Designing a minibinder against bacterial exodeoxyribonuclease III

Target sequence: MLKLCNSIVKKGKHFLLCGDYNVAHTPIDIARPKSNENSPGYLPEEREWMDKFIAAGHVDTFRHFNPGKTGCYTWWSYMGHARRNNVGWRLDYHCVDKDLMSSVKSSIIRNEVEGSDHCPVEIVIDI

Starting binder sequence: MIVFKPEDGKITVIIDENGPYKRPETISFEDDEFTVESEDSNVKITGEPLKDTGASLVTIEKN

Here is the predicted structure of the unmutated complex.
Amino acid sequence: MLKLCNSIVKKGKHFLLCGDYNVAHTPIDIARPKSNENSPGYLPEEREWMDKFIAAGHVDTFRHFNPGKTGCYTWWSYMGHARRNNVGWRLDYHCVDKDLMSSVKSSIIRNEVEGSDHCPVEIVIDI
Amino acid sequence: MIVFKPEDGKITVIIDENGPYKRPETISFEDDEFTVESEDSNVKITGEPLKDTGASLVTIEKN
Repeated sequence: MLKLCNSIVKKGKHFLLCGDYNVAHTPIDIARPKSNENSPGYLPEEREWMDKFIAAGHVDTFRHFNPGKTGCYTWWSYMGHARRNNVGWRLDYHCVDKDLMSSVKSSIIRNEVEGSDHCPVEIVIDI
Repeated sequence: MIVFKPEDGKITVIIDENGPYKRPETISFEDDEFTVESEDSNVKITGEPLKDTGASLVTIEKN
């Protein structure tokens, strides 16, 4: 996945990698980080992949516009009233190459939209 | 202006009809690839679902 994104940029193109990555990147991307260190979606090797992705110069657009903002998630278990209590995970992303970022106008989580254990995410790009 | 809204295995591509793109499309992330080109062919956008995730890869080519 990272190699494919890097190859696109090397060819002078841009990418948007959108949807469910099934990884909460950092401790602020998950409500209960310490109790999930061995859980699928928050394993060290999964998080390391995201670290390498960002280190390559690619941009997590939601986090770009909302540095340090806590309590922002895209998924909640159906069990234990997790959504009501905002015990969630940020698993859905819009990531772009560095050069496309100047064209990104917004990147938001539509947490008000119900009907699934995921909520939608939305990006606006002006190209 | 293009808006991407991945919901329930879909990409919704909303194209400003007054912009360079002629055709609004709704594409499923899970099963479909798509191509959208500007009227003057300055921009080409393609998308495809990735097998091992719920993610889709969109490639944007500016000529």

Nothing here is measured in a lab: every structure and every outcome is a computed prediction.

The starting binder is our first reference, and its loop residue D8 just grazes target S116. What is the expected affinity change for D8E?

Prediction: none to speak of. The longer glutamate finds no lasting partner, so the original contact probably contributes little. The reference stays.

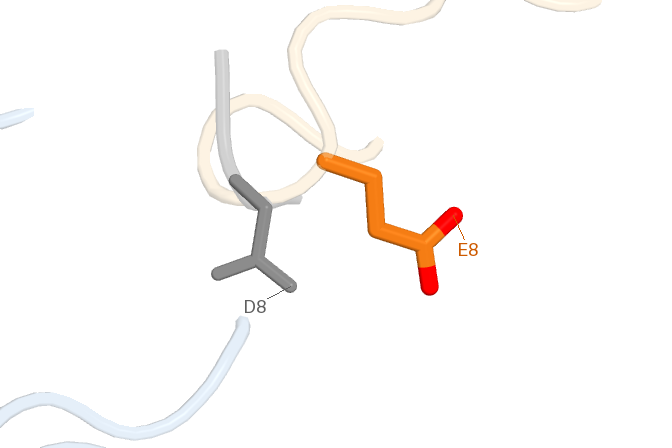
D8E, with the old binder overlaid on the new pose and no target residue near enough to draw; close-ups show old side chains in gray, new ones in orange and target residues in blue. In every panel, a dashed line is a polar contact in that particular model; only those that persist from model to model count as bonds in the text.

Binder F4 packs against target L16, I123 and I125, and binder V58 against target L16; both also make backbone hydrogen bonds. Which word describes the binding consequence of F4V with V58I?

Prediction: none. I58 keeps the old contacts, while V4 loses steady contact altogether. The contacts do not explain why that costs so little. Neither replacement is kept.

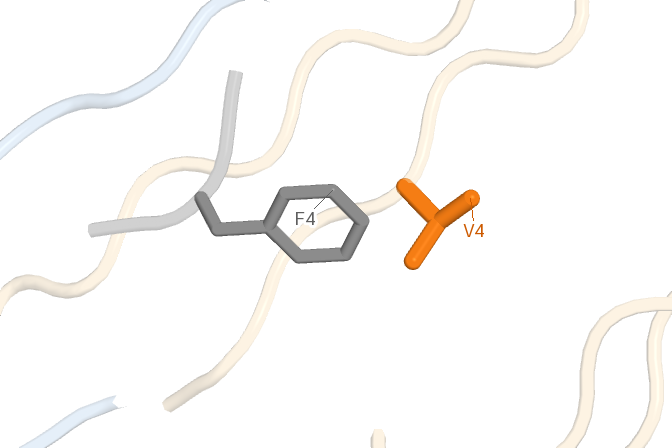
F4V, with the old binder overlaid on the new pose and no target residue near enough to draw.

Binder V3 lies against target E122 and V124, binder S56 pairs its backbone with target C18, and binder T59 touches target K13. What do V3L, S56M and T59H do to binding?

Prediction: they weaken it, and the reference stands. M56 keeps the backbone bond, but L3 loses target V124 and H59 trades target K13 for I8. Either change could be responsible.

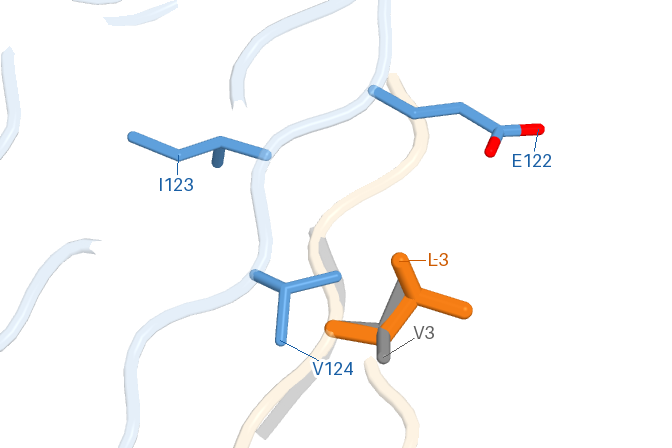
V3L beside target E122, I123 and V124.

Return to binder F4, nestled against target L16, I123 and I125. Is it true that F4M would leave binding unaffected?

Prediction: yes, essentially. Methionine gives up target I125 but retains L16, I123 and the backbone bond to I123. An aromatic ring appears optional here. F4 stays.

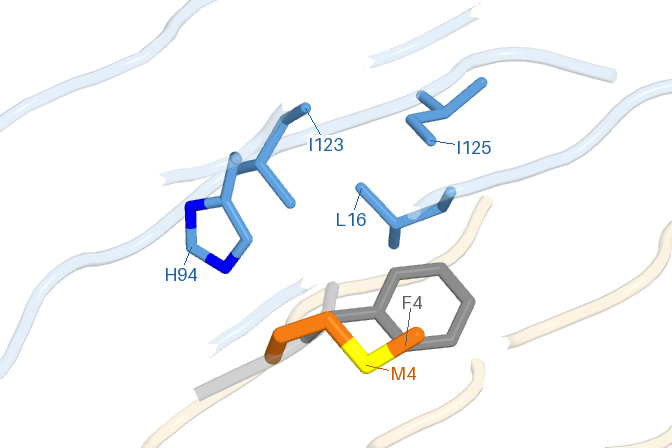
F4M among target L16, H94, I123 and I125.

Binder P6 rests on target G19, H94 and V121. Binder A55 touches target Y21 and bonds to the backbone of D20. If the reference acquires P6V and A55M, which way does binding move?

Prediction: upward, most likely. V6 packs against target C18, G19 and V121 and forms a backbone hydrogen bond with V121. M55 loses the D20 bond but spans target L17 and Y21. Valine has the backbone NH that proline lacks, and methionine offers more hydrophobic surface than alanine, so either may help. This candidate becomes the reference.

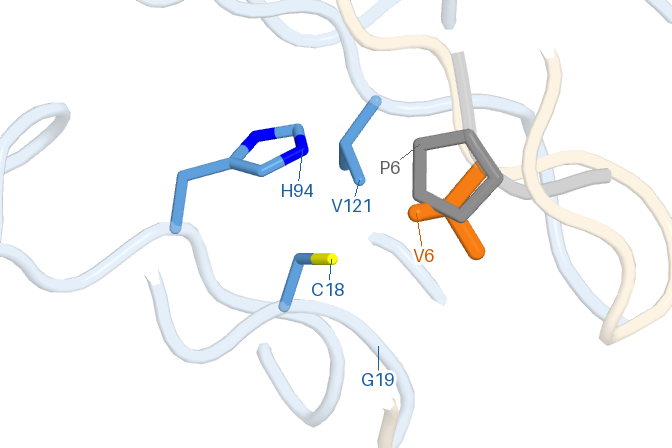
P6V beside target C18, G19, H94 and V121.

Binder M55 now covers target L17 and Y21, while binder F4 and V58 both meet target L16. What is the expected affinity change for F4V, M55L and V58I?

Prediction: none to speak of. V4 holds target L16 and I123, I58 holds L16, and L55 adds target M1, G19 and D20. Binder G54, however, loses its backbone bond to target D20. Gains and losses may cancel, and the reference is unchanged.

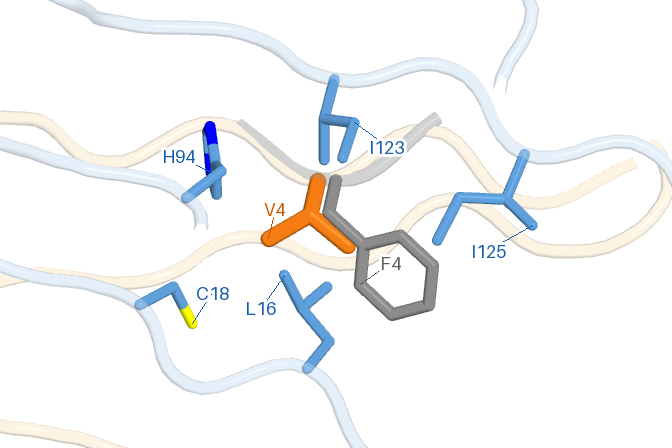
F4V among target L16, C18, H94, I123 and I125.

Binder E7 touches target P120, and binder T59 touches target K13. Binder I60 packs against target H14, L100 and I127. Which word describes the binding consequence of E7M, T59H and I60N?

Prediction: decline, and a steep one, so the candidate is dropped. The model cannot place the binder reliably, leaving no new contacts to read. Polar asparagine in a hydrophobic site is a plausible cause, though it is not tested alone.

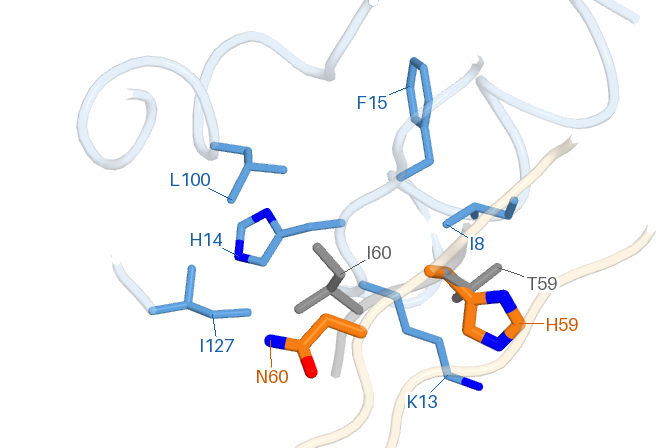
I60N and T59H with target I8, K13, H14, F15, L100 and I127.

Binder E7, V58 and T59 contact target P120, L16 and K13, respectively. What do E7S, V58L and T59F do to binding?

Prediction: they weaken it. S7 lets go, L58 keeps its contacts, and F59 turns to target I8. The pose shifts, with binder G9 and I11 bonding to the target's C-terminal backbone while binder I2 loses its bond there. Leucine favors strands less than valine does, which may contribute. We keep the reference.

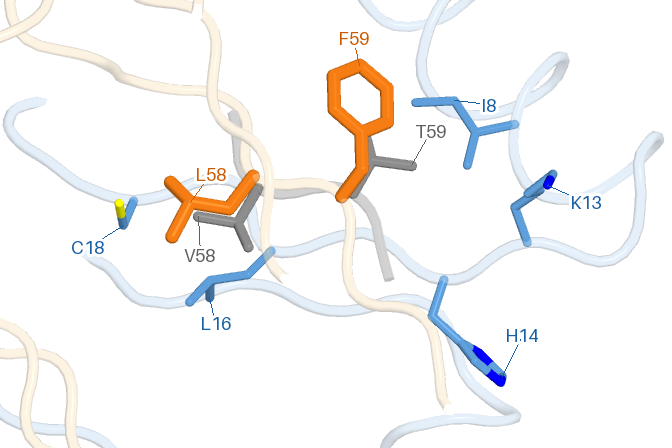
V58L and T59F with target I8, K13, H14, L16 and C18.

Binder L57 sits against target F15 and the helix residues L4 and I8. Is it true that L57I would leave binding unaffected?

Prediction: no, binding would rise. Isoleucine retains those partners and adds target L17. Branched next to the backbone, it suits a strand and probably fits this hydrophobic patch better. The gain belongs to this single replacement, which joins the reference.

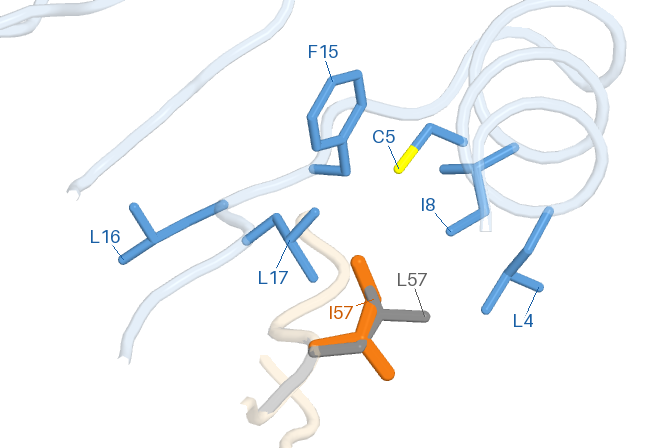
L57I among target L4, C5, I8, F15, L16 and L17.

Binder F4 meets target L16, I123 and I125, binder I45 meets target I127, and binder M55 meets target M1, L17 and Y21. If the reference acquires F4W, I45A and M55E, which way does binding move?

Prediction: sharply downward, and none is kept. W4 preserves the old contacts, but A45 no longer reaches the target. E55 puts a negative charge against hydrophobic residues and beside target D20. Burial of that charge and repulsion are likely costs, although the other replacements may share the blame.

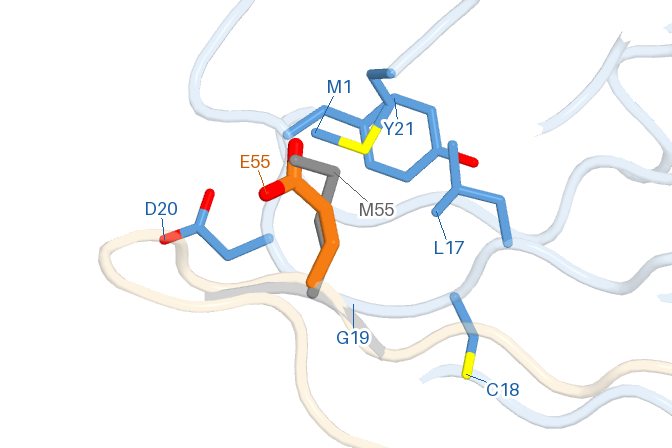
M55E beside target M1, L17, C18, G19, D20 and Y21.

In the current reference, binder D8 hydrogen-bonds to target S116, binder S56 pairs with target C18, and binder E61 touches target K13. What is the expected affinity change for D8E, S56E and E61A?

Prediction: a decrease. E8 loses its bond, E56 keeps the backbone pairing, and A61 still touches target K13 but cannot complement its charge. Since D8E was neutral earlier, suspicion leans toward the other two. The reference holds.

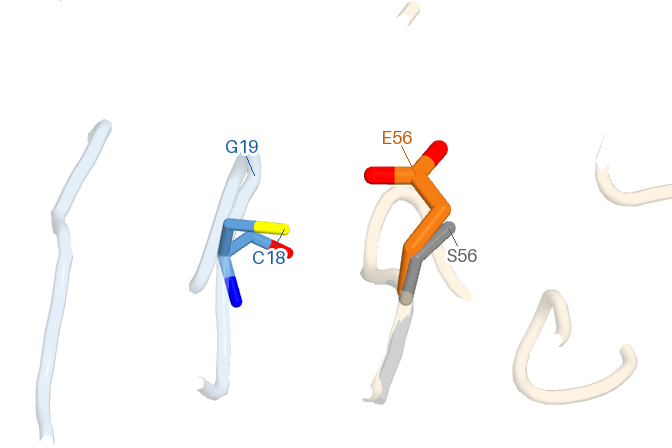
S56E beside target C18 and G19.

Binder I11 packs against target C18, binder E17 has no regular partner, and binder V58 pairs with and packs against target L16. Which word describes the binding consequence of I11L, E17K and V58I?

Prediction: improvement. L11 only brushes target C18, K17 makes no stable contact, and I58 keeps the same partner. These contacts do not explain the gain, and V58I has already appeared in neutral candidates. All three enter the reference.

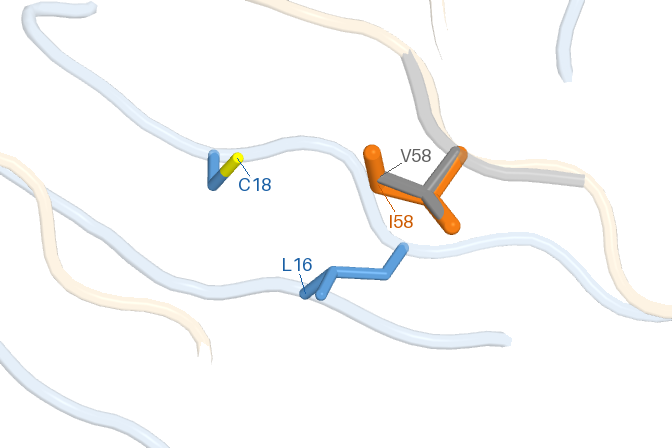
V58I beside target L16 and C18.

Binder D52 sits in a loop without lasting target contact, and binder T59 touches target K13. What do D52E and T59V do to binding?

Prediction: they weaken it, and both are discarded. E52 remains unengaged, while V59 adds target I8. The pose shifts, and binder M1 and I2 lose contacts with the target's C-terminal strand. Valine has threonine's shape without its hydroxyl, so that polar group may matter.

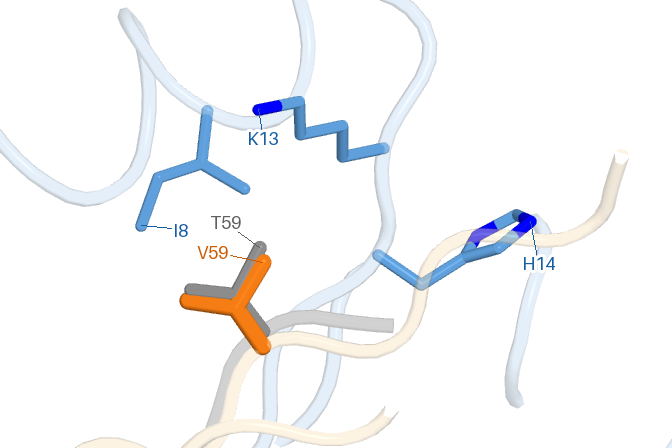
T59V beside target I8, K13 and H14.

Binder S56 bonds to the backbone of target C18, and binder T59 still rests on target K13. Is it true that S56A with T59V would leave binding unaffected?

Prediction: no, binding would drop. A56 retains the backbone bond, and V59 again adds target I8. Its return in a weaker candidate makes T59V the likelier cause, without isolating it. The reference stays.

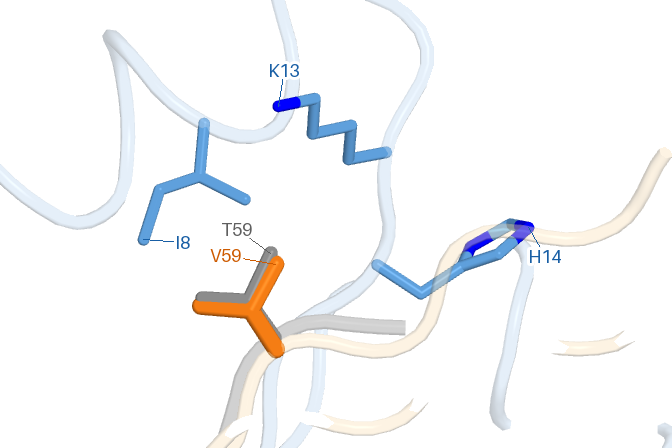
T59V with target I8, K13 and H14.

Binder K5 lies against target P120 and E122, binder I60 against target L100 and I127, and binder E61 forms a salt bridge with target K13. If the reference acquires K5R, I60V and E61W, which way does binding move?

Prediction: downward, most likely. R5 disengages, the shorter V60 keeps only its backbone bond to target H14, and W61 touches target K13 without a salt bridge. The pose also shifts. Lost packing and lost charge pairing could both count, and nothing carries forward.

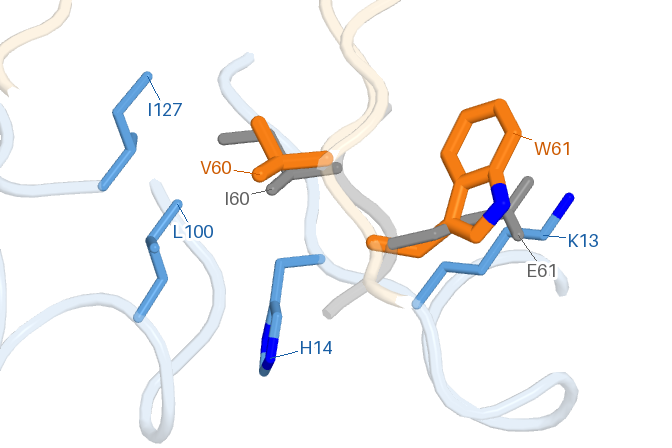
I60V and E61W with target K13, H14, L100 and I127.

Binder E7 touches target P120, binder Y21 hydrogen-bonds to the backbone of target I127, and binder K62 has no steady partner. What is the expected affinity change for E7S, Y21F and K62V?

Prediction: a decrease. S7 still touches target P120 and V62 skims target H14, but F21 loses contact. The missing tyrosine hydroxyl is a reasonable suspect. The reference remains.

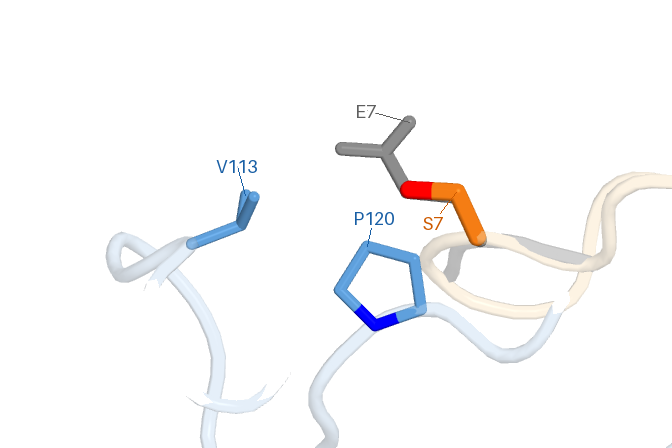
E7S beside target V113 and P120.

Binder M1 packs against target V124 and D126, and binder I60 against target L100 and I127. Which word describes the binding consequence of M1H with I60T?

Prediction: decline, so neither is kept. H1 detaches, and T60 retains only the backbone bond to target H14. The pose shifts, breaking the backbone bonds from binder I2 and F4 to the target. Both replacements make a hydrophobic side chain more polar, which probably loosens the packing.

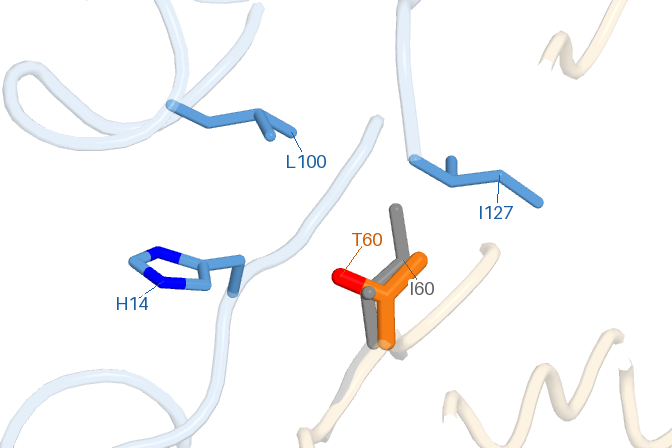
I60T beside target H14, L100 and I127.

Binder I58 contacts target L16, binder I60 contacts target L100 and I127, and binder E61 pairs its charge with target K13. What do I58L, I60M and E61Q do to binding?

Prediction: they weaken it. L58 keeps its contacts, M60 trades target I127 for F15 and L16, and neutral Q61 loses the salt bridge. The pose shifts too. Removing two strand-favoring isoleucines and a charge may outweigh the new packing. The reference stands.

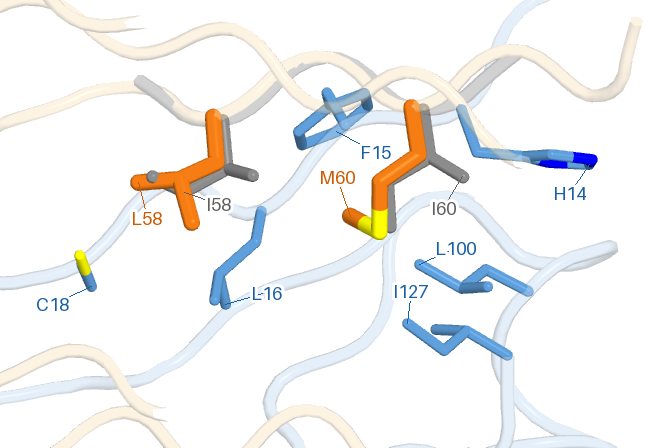
I60M and I58L with target H14, F15, L16, C18, L100 and I127.

Binder G19 lies in a loop with no lasting target contact. Is it true that G19P would leave binding unaffected?

Prediction: no, binding would drop. P19 makes no steady contact either, yet the pose shifts and binder M1 and I2 lose contacts with the target's C-terminal strand. Proline may forbid a loop shape that glycine allows, disturbing the interface from a distance. G19 stays.

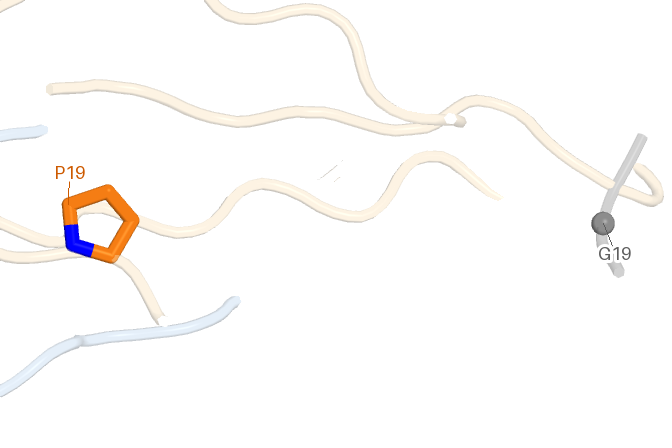
G19P, with the old binder overlaid on the new pose and no target residue near enough to draw.

The best design is the last reference, which carries P6V, I11L, E17K, A55M, L57I and V58I. It has a confidently modelled interface and is predicted to bind far better than the starting binder.

Final binder sequence: MIVFKVEDGKLTVIIDKNGPYKRPETISFEDDEFTVESEDSNVKITGEPLKDTGMSIITIEKN

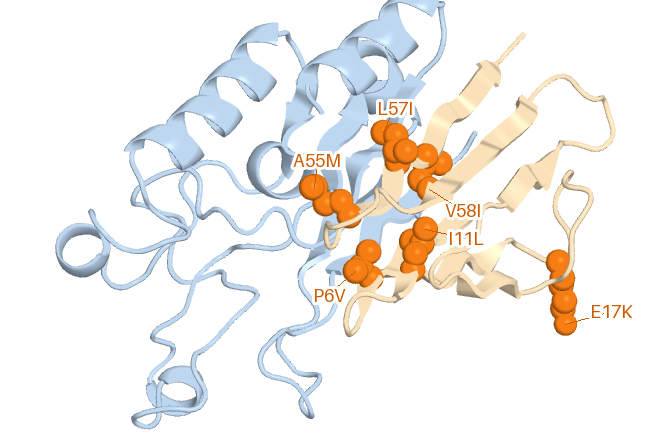
The final complex, with the target in pale blue, the binder in pale orange and the side chains that differ from the start as orange spheres.

What, then, does this target want? The predictions favor two binder strands that pair with its backbone: I2, F4 and V6 along target I125, I123 and V121, and S56, I58 and I60 along target C18, L16 and H14.

They also favor hydrophobic side chains on these strands. The clearest case is isoleucine at binder 57, against target L4, I8, F15 and L17. Valine at binder 6 and methionine at 55 are favored as a pair. Binder 58 accepts valine or isoleucine, binder 60 does best with isoleucine against target L100 and I127, and binder 4 tolerates phenylalanine, methionine or valine. Among polar residues, the predictions support keeping binder T59 and E61 beside target K13, and binder Y21 for its bond to target I127.

They disfavor proline at binder 19. Less certainly, since these changes always come with others, they disfavor negative charge at binder 55, leucine at 58, smaller or polar residues at 60, replacing T59, and removing the charge at 61.